Student: The target is flagellar assembly factor FliW from Cohnella: MVSGNEIGNNVVAETVVIVFEEGIPGFEHCKRFEFGEVEEAAPFGTLRSLDDEEISFLVVDPFLFYEEYEFDLPETATGELRLESAEPLLIRAIVTLREELESATINLVAPIAINIENKLGKQIILSNTPFSTRHQLFESNADK

The starting minibinder is: HIRFSSETEKEKKKKMKKKIKEFEEILREALEELKESGLIESLNPVLFQKALIEIAFKLFLEKR

Structure prediction before any mutation:
């Protein structure tokens, strides 16, 4: 049965299952996530847990929100993701949504690294960073 | 040892500015729909976020 999408809705979101072998901090029981990005909704995407139906994350490309965002990927994460180059690597940041959208935040201290070729993901906790877990999502620091 | 920098994404940001505004508007509409449903007071933060995300992407796909 085709879902409630009608013939007039011709865009089909593509998803891929990414394995977080250690889960995500705070959600360690969730190891399999359906990562979905629709080109028309870029840079926004979703991580929907296949292990707990109540858990879904909105994620964004953090480099599009903060011009000065940067970090070094730890060597341990490179090994855990089985990375041989940067080409298959995607970086996303988890968004927290609230009833006031102006209060929505992006967690720049704990980016998500995804090896899209090997379908492995890991949340990286940055230990020495000027960034915050609660950067404002819809306004840059320069606009405040 | 792999390094990322927002400087490599500068051109992507210019292309995406319009799309970001469009998605923000869809999130605002989804939030209004959730508020009108009367469910928002019964949702904890985890379920609130799931519901808002689901409504937003449903609206986005319907409006394409």
């Amino acid at each position: 049965m085709v879902s409630g999408n009608e013939i007039g809705n011709n865009v089909v979101a593509e998803t891929v299952v990414i394995v977080f072998e250690e889960g995500i901090p705070g959600f360690e029981h969730c190891k399999r996530f359906e990562f979905g990005e629709v080109e028309e909704a870029a840079p926004f995407g979703t991580l929907r847990s296949l292990d707990d139906e109540e858990i879904s994350f909105l994620v964004v490309d953090p480099f599009l929100f903060y011009e000065e965002y940067e970090f070094d990927l730890p060597e341990t994460a490179t090994g855990e993701l089985r990375l041989e180059s940067a080409e298959p690597l995607l970086i996303r940041a988890i968004v927290t949504l609230r009833e006031e959208l102006e209060s929505a935040t992006i967690n720049l201290v704990a980016p998500i690294a995804i090896n899209i070729e090997n379908k492995l993901g890991k949340q990286i906790i940055l230990s020495n960073t000027p960034f915050s877990t609660r950067h404002q999502l819809f306004e840059s620091n320069a606009d405040k | 040892h792999i390094r990322f920098s927002s400087e490599t994404e500068k051109e992507k940001k210019k292309k995406m500015k319009k799309k970001i505004k469009e998605f923000e508007e869809i999130l605002r509409e989804a939030l209004e729909e959730l508020k009108e449903s009367g469910l928002i007071e019964s949702l904890n933060p985890v379920l609130f976020q799931k519901a808002l995300i689901e409504i937003a992407f449903k609206l986005f796909l319907e409006k394409r």

All structures and effects discussed here are a model's predictions, plausible but untested by experiment.

The first trial is S5E+S6G+K13R. The binder's strand residue Ser5 only grazes the target, Ser6 in the following loop hydrogen-bonds to the backbone of FliW's Tyr66 and Glu67, and Lys13 in the first helix touches FliW's Leu64. What happens?

Tutor: The combination is predicted to be neutral, so the starting design stays. Glu5 and Gly6 make no lasting contact, while Arg13 forms a salt bridge with target Glu67. That gain may offset the lost hydrogen bonds.

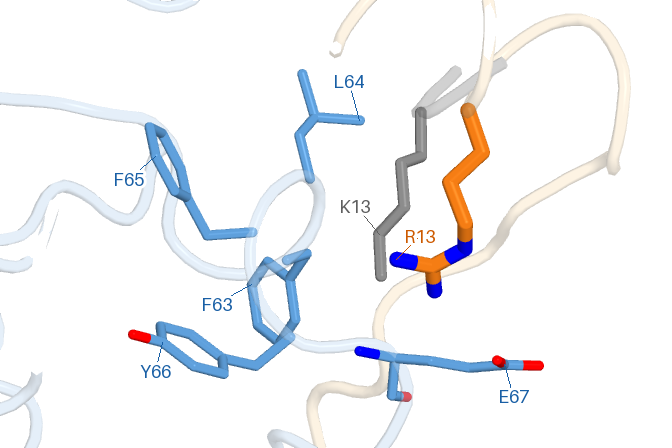
K13R is shown near target Leu64 and Glu67, with the old side chain gray, the new one orange and target residues blue. Throughout, dashed lines are the polar contacts of just the one model drawn; the text counts only contacts that most of the models share.

Student: What about R3A+S6G+R28E? Besides removing Ser6 again, it replaces the strand's Arg3, which pairs with target Glu70 and Asp72, and the first helix's Arg28, which touches target Leu101 and pairs with Glu102.

Tutor: The modelled interaction stays about as strong, and nothing is kept. Ala3 and Gly6 lose touch with FliW, while Glu28 still meets its Leu101. Binder Lys17 gains a salt bridge to target Glu139, perhaps compensating for those removed.

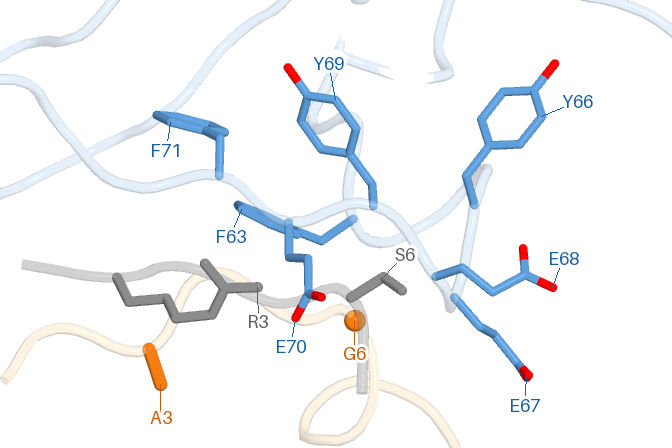
S6G and R3A are shown beside target Phe63 and the stretch from Tyr66 to Phe71.

Student: In the binder's second helix, Ile53 rests against target Ser56, Phe57 and Leu58. How does I53Y fare?

Tutor: This variant is expected to be a weaker binder and is dropped. Tyr53 reaches target Thr46 and hydrogen-bonds to Ser56, but leaves target Phe57. Binder Phe23 also loses target Leu58, and binder Gln49 loses its bond to the Ser56 backbone. The larger ring probably disturbs its neighbours more than a hydrogen bond can repay.

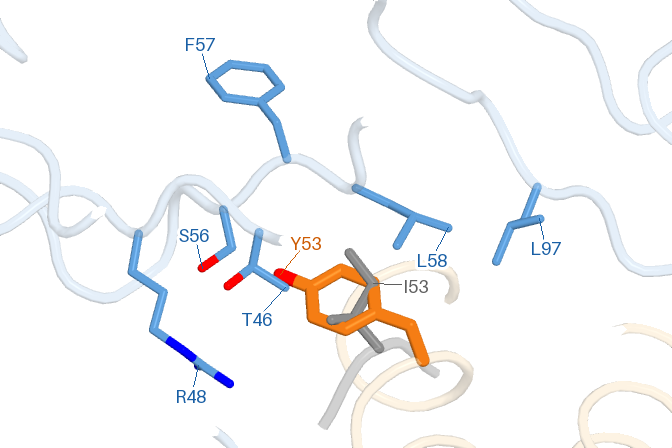
I53Y is shown among target Thr46, Ser56, Phe57 and Leu58.

Student: And K13R alone, replacing the lysine that lies against target Leu64?

Tutor: It is predicted to be neutral and is not kept. Arg13 retains that contact, reaches target Phe65 and forms a salt bridge with Glu67. Charge pairs must compete with water, which may explain why this one adds so little.

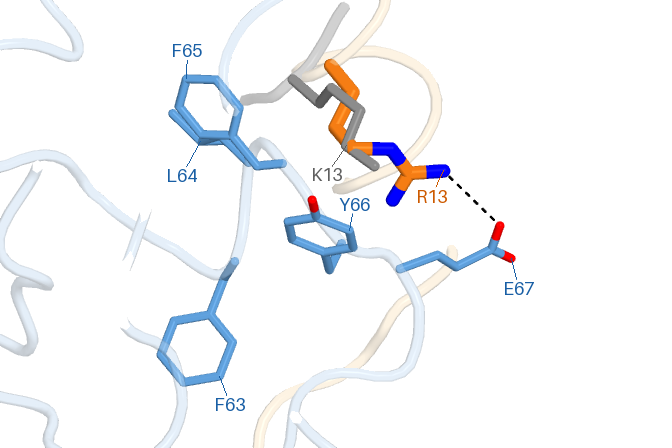
K13R is shown with target Leu64, Phe65 and Glu67.

Student: R64F changes the binder's C-terminal arginine, which only brushes target Asn10 and Val11. Does it matter?

Tutor: The modelled interaction hardly changes, so Arg64 stays. Phe64 leans on target Glu40, but an acidic side chain probably offers an aromatic ring little nonpolar surface.

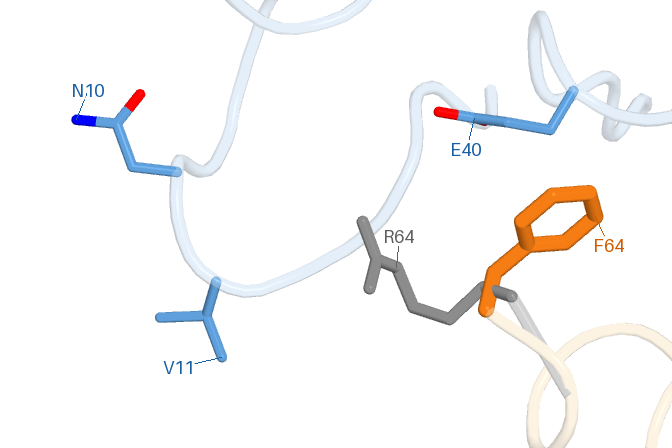
R64F is shown near target Asn10, Val11 and Glu40.

Student: In the binder's first helix, Lys35 has faint contact with target Glu99. What does K35R do?

Tutor: The mutation is predicted to be neutral and is left behind. Arg35 forms a salt bridge with that glutamate, though the cost of immobilizing a flexible side chain may cancel the attraction.

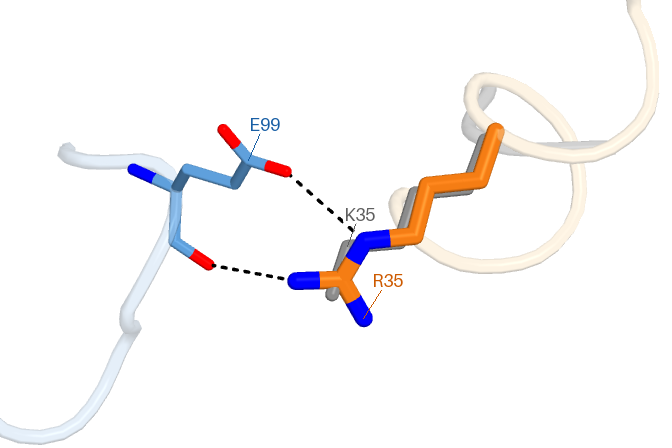
K35R is shown with target Glu99.

Student: Next is V46N, in the second helix, where the valine only skims target Glu54 and Ile55.

Tutor: The modelled interaction gets stronger, making this the best design so far. Asn46 settles against target Ile55, and nearby binder Gln49 gains packing against target Leu97. No new hydrogen bond to FliW appears, so the benefit may come from better seating of this end of the helix.

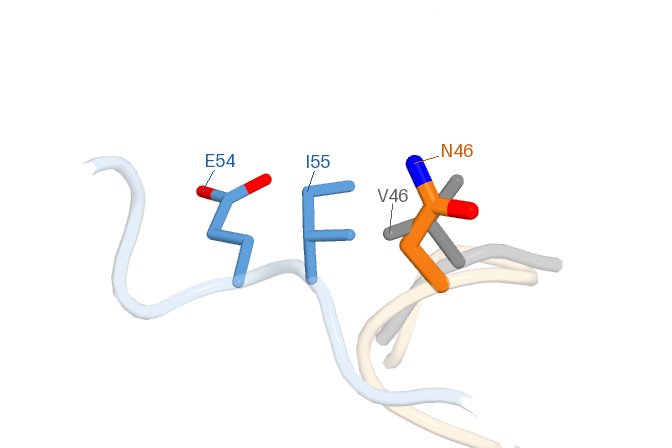
V46N is shown beside target Glu54 and Ile55.

Student: With Asn46 in place, what about F60A? That phenylalanine, late in the second helix, contacts target Glu40 and Ala41.

Tutor: It is predicted to be beneficial and joins V46N in the best design so far. Ala60 still touches target Glu40, while binder Phe23 gains contact with target Ala41 and binder Leu27 with target Leu101. Some other contacts fade, but removing a bulky ring may let the helices sit more comfortably.

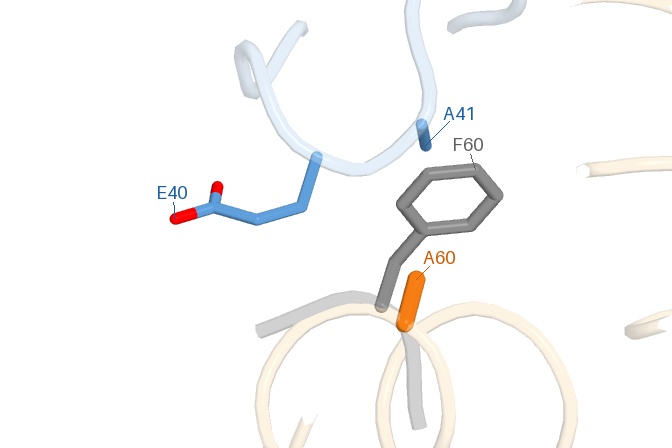
F60A is shown beside target Glu40 and Ala41.

Student: Ile20, in the binder's first helix, touches target Pro43, Phe44, Phe65 and Phe138. What follows from I20E?

Tutor: The modelled interaction gets weaker, so Ile20 stays. Glu20 keeps target Phe44 and Phe65 but loses Pro43 and Phe138. A carboxylate among these nonpolar rings probably gives up water without finding a compensating partner.

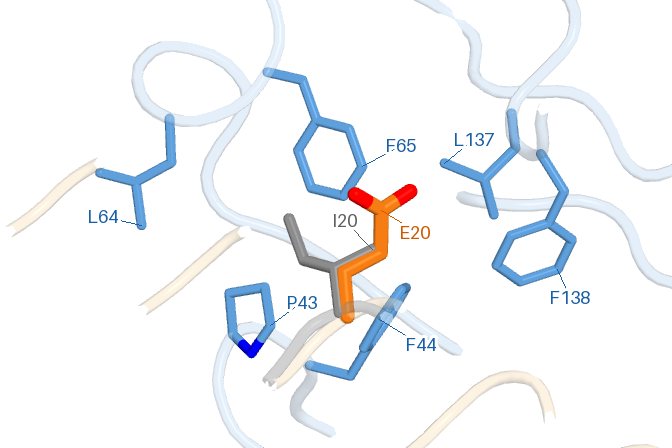
I20E is shown among target Pro43, Phe44, Phe65 and Phe138.

Student: K12Y+P45F+I55L changes Lys12 in the binder's first helix and Pro45 and Ile55 in its second. None has a persistent contact with FliW. What is the result?

Tutor: The design is expected to be a stronger binder, and all three mutations enter the best design so far. Tyr12 lies against target Leu64 and Phe45 against target Thr96, while Leu55 stays out of contact. Binder Leu61 also reaches target Val11. The new rings plausibly widen the buried surface, but no mutation can be credited individually.

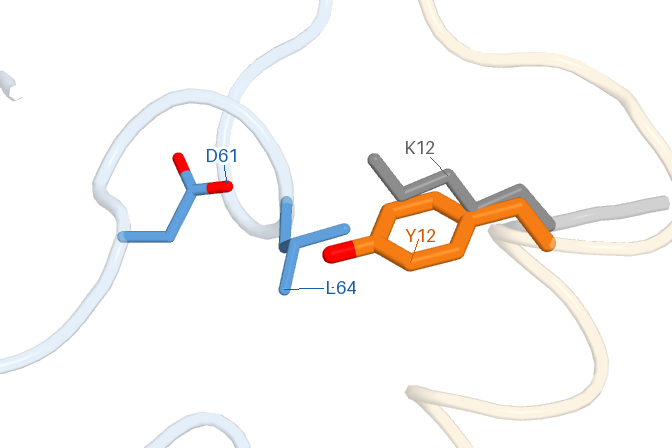
K12Y is shown near target Asp61 and Leu64.

Student: How about R3A+E24R+L27M? Binder Arg3 now pairs with target Glu70. In the first helix, Glu24 touches target Phe138, and binder Leu27 meets target Leu97, Leu101 and Phe138.

Tutor: Together they are predicted to be neutral, and none is adopted. Ala3 loses the salt bridge and Met27 loses target Phe138, while Arg24 keeps that ring and hydrogen-bonds to the backbone of target Glu139. These may all be minor exchanges.

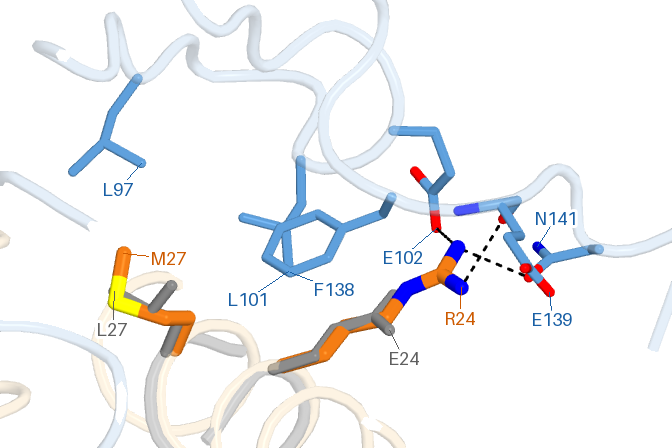
L27M and E24R are shown with target Leu97, Leu101, Phe138 and Glu139.

Student: What does E24R do alone, at that spot beside target Phe138?

Tutor: The modelled interaction is about the same, so Glu24 remains. Arg24 adds a salt bridge to target Glu102 and the bond to the Glu139 backbone, while binder Leu61 loses target Val11. A positive charge looks suited to this acidic neighbourhood, and the contacts don't clearly explain the lack of benefit.

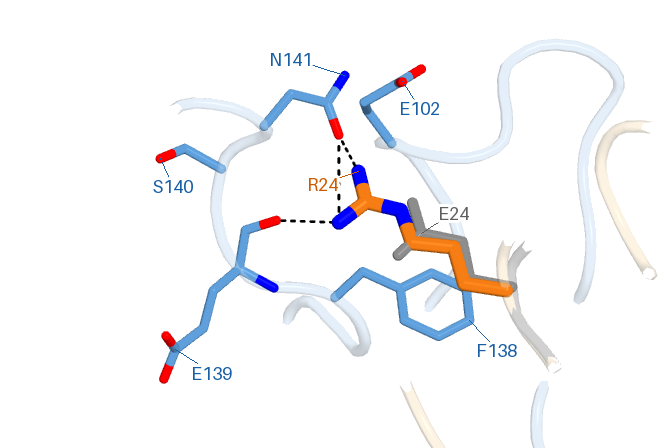
E24R is shown with target Glu102, Phe138 and Glu139.

Student: K19N+F23W+I53L spans both helices. Binder Lys19 forms a salt bridge and a backbone hydrogen bond with target Glu39 and touches Ala42. Binder Phe23 meets target Ala41, Phe44 and Leu58, and binder Ile53 meets target Phe57 and Leu58. How does it go?

Tutor: The set is predicted to be strongly deleterious and is discarded. Asn19 and Trp23 hydrogen-bond to the target backbone at Ala42 and Ala41, but give up Glu39 and Leu58, respectively. Leu53 retains only target Leu58. Binder Ile20 and Phe57 both lose target Phe44, suggesting that the altered shapes disrupt the central hydrophobic cluster, though the blame cannot be assigned to one mutation.

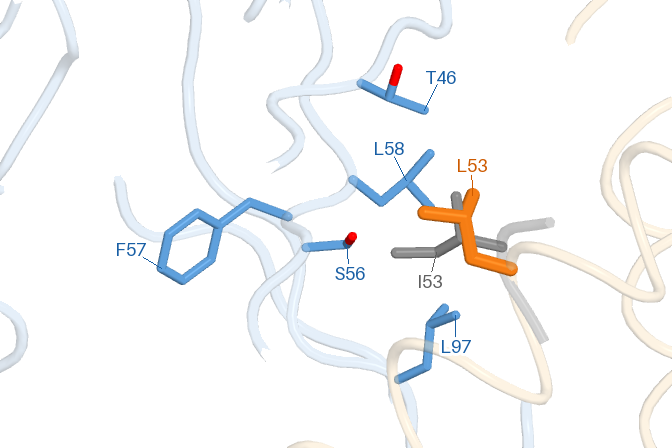
I53L is shown among target Ser56, Phe57 and Leu58.

Student: And R3A by itself, removing the strand arginine that pairs with target Glu70?

Tutor: It is expected to be an equally good binder, roughly, and Arg3 is retained. Ala3 has no stable target contact, so that salt bridge seems dispensable, in keeping with the earlier combinations.

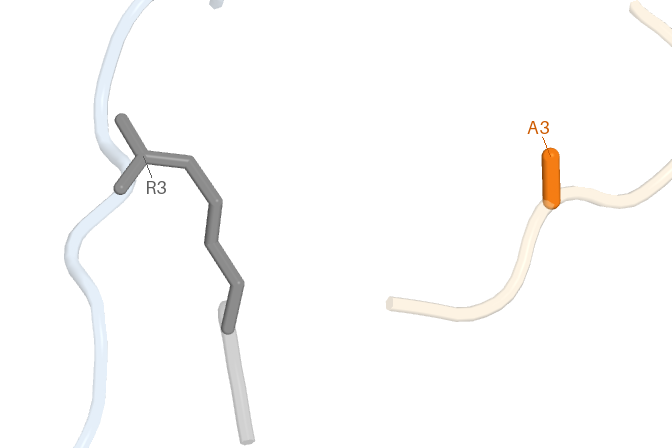
R3A is shown with the old binder laid onto the new pose and no target residue close enough to draw.

Student: E7L alters a binder loop glutamate that has no regular partner on FliW. Any effect?

Tutor: It is predicted to be neutral and is not carried forward. Nearby binder residues gain some contacts, including Phe4 with target Leu73, but Leu7 itself stays unengaged, probably too distant to bury its nonpolar surface against FliW.

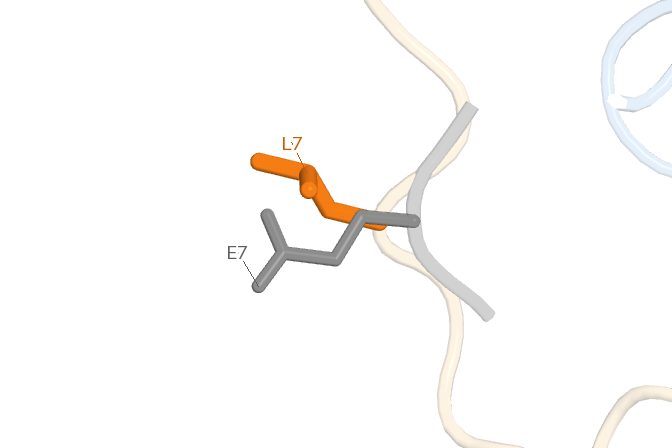
E7L is shown with no target residue close enough to draw.

Student: What about S5K? In the best design so far, this strand serine has no lasting target contact.

Tutor: The modelled interaction holds level, and Ser5 stays. Lys5 only grazes target Phe63, Tyr69 and Glu70. It forms no salt bridge with that glutamate, so its charge presumably contributes little.

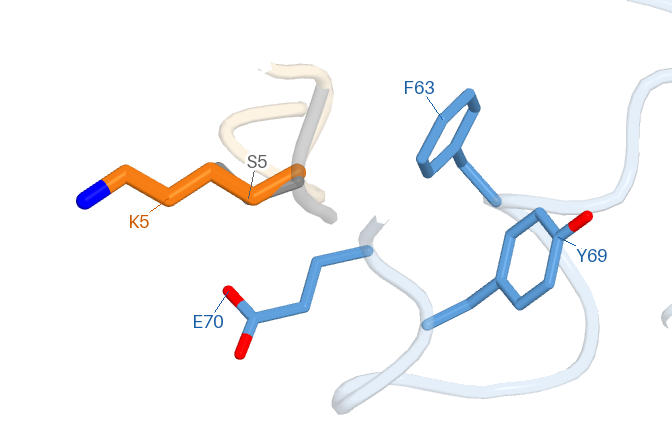
S5K is shown near target Phe63, Tyr69 and Glu70.

Student: E54D shortens a glutamate in the binder's second helix, also without a consistent target contact. What changes?

Tutor: The mutation is predicted to be neutral and is set aside. Asp54 forms a salt bridge with target Arg48, but among other shifts, binder Lys50 loses its hydrogen bond to the backbone of target Glu53. The polar gains and losses may balance.

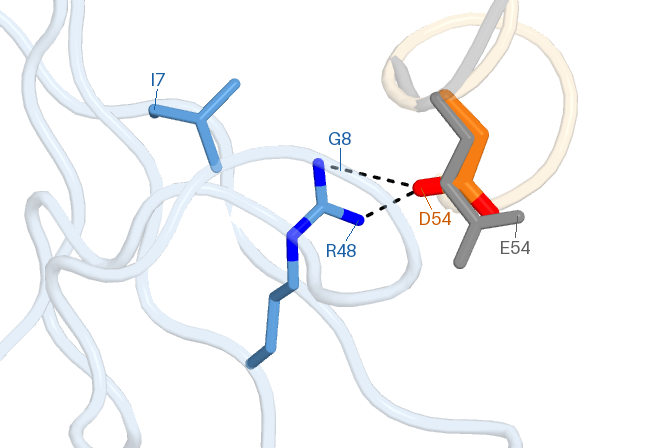
E54D is shown with target Ile7, Gly8 and Arg48.

Student: How does R3A+K13R+E24R fare? Binder Arg3 and Lys13 pair with target Glu70 and Glu67, respectively, and binder Glu24 touches target Phe138.

Tutor: The modelled interaction is essentially unchanged, and the set is not kept. Arg24 again engages target Glu102 and Glu139. Arg13 trades its salt bridge for contact with target Leu64 and a bond to the Phe63 backbone, and Ala3 lets go. Each mutation is also neutral alone, suggesting that these positions are tolerant.

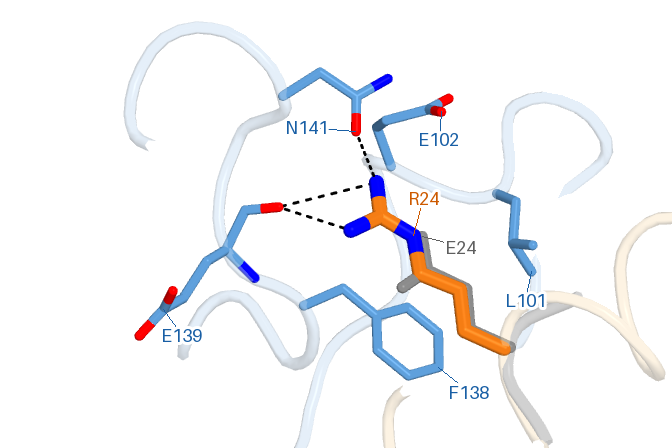
E24R is shown near target Leu101, Glu102, Phe138 and Glu139.

Student: And S5N, at the strand serine that lacks a firm target contact?

Tutor: It is predicted to be neutral, so the serine remains. Asn5 finds no partner either, suggesting that this side chain matters little. Binder Leu61 loses target Val11 and Glu40, with no evident cost.

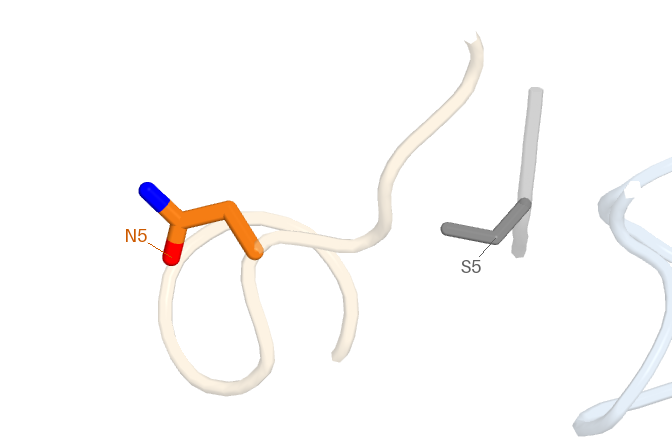
S5N is shown with the old binder laid onto the new pose and no target residue near enough to draw.

Student: Which design comes out best overall?

Tutor: The one carrying K12Y+P45F+V46N+I55L+F60A, which is expected to be a much stronger binder than the start and has a confidently predicted interface. Its sequence is: HIRFSSETEKEYKKKMKKKIKEFEEILREALEELKESGLIESLNFNLFQKALIELAFKLALEKR

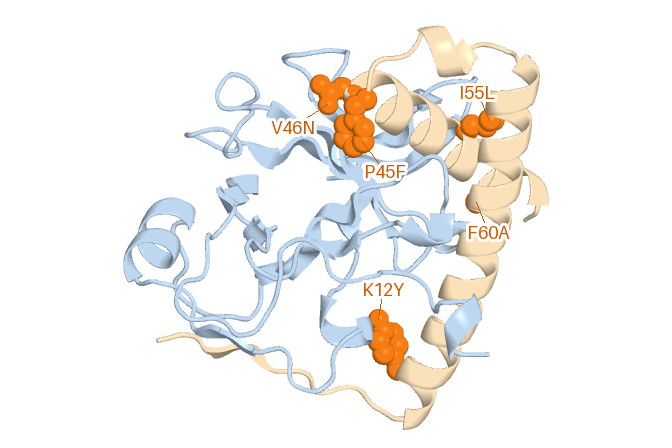
The whole final complex is shown with the target pale blue, the binder pale orange and the side chains that differ from the start as orange spheres.

Student: So what does FliW want from a binder?

Tutor: The predictions favor a closely fitted hydrophobic face across both helices. Binder Ile20, Phe23, Ile53 and Phe57 cover the target patch around Phe44 and Leu58, while binder Leu27 and Leu52 meet target Leu97. Around that centre, they favor asparagine over valine at binder position 46 and a small alanine over phenylalanine at 60. Aromatic residues at 12 and 45 are favored too, though only as a set with Leu55.

They argue against a negative charge at binder position 20, a bulky tyrosine at 53, and the combination K19N+F23W+I53L. Adding salt bridges at binder positions 13, 24, 35 or 54, or removing the one at 3, makes little predicted difference. Despite the many acidic residues at this site, the predictions favor shape and nonpolar fit over extra charge pairs.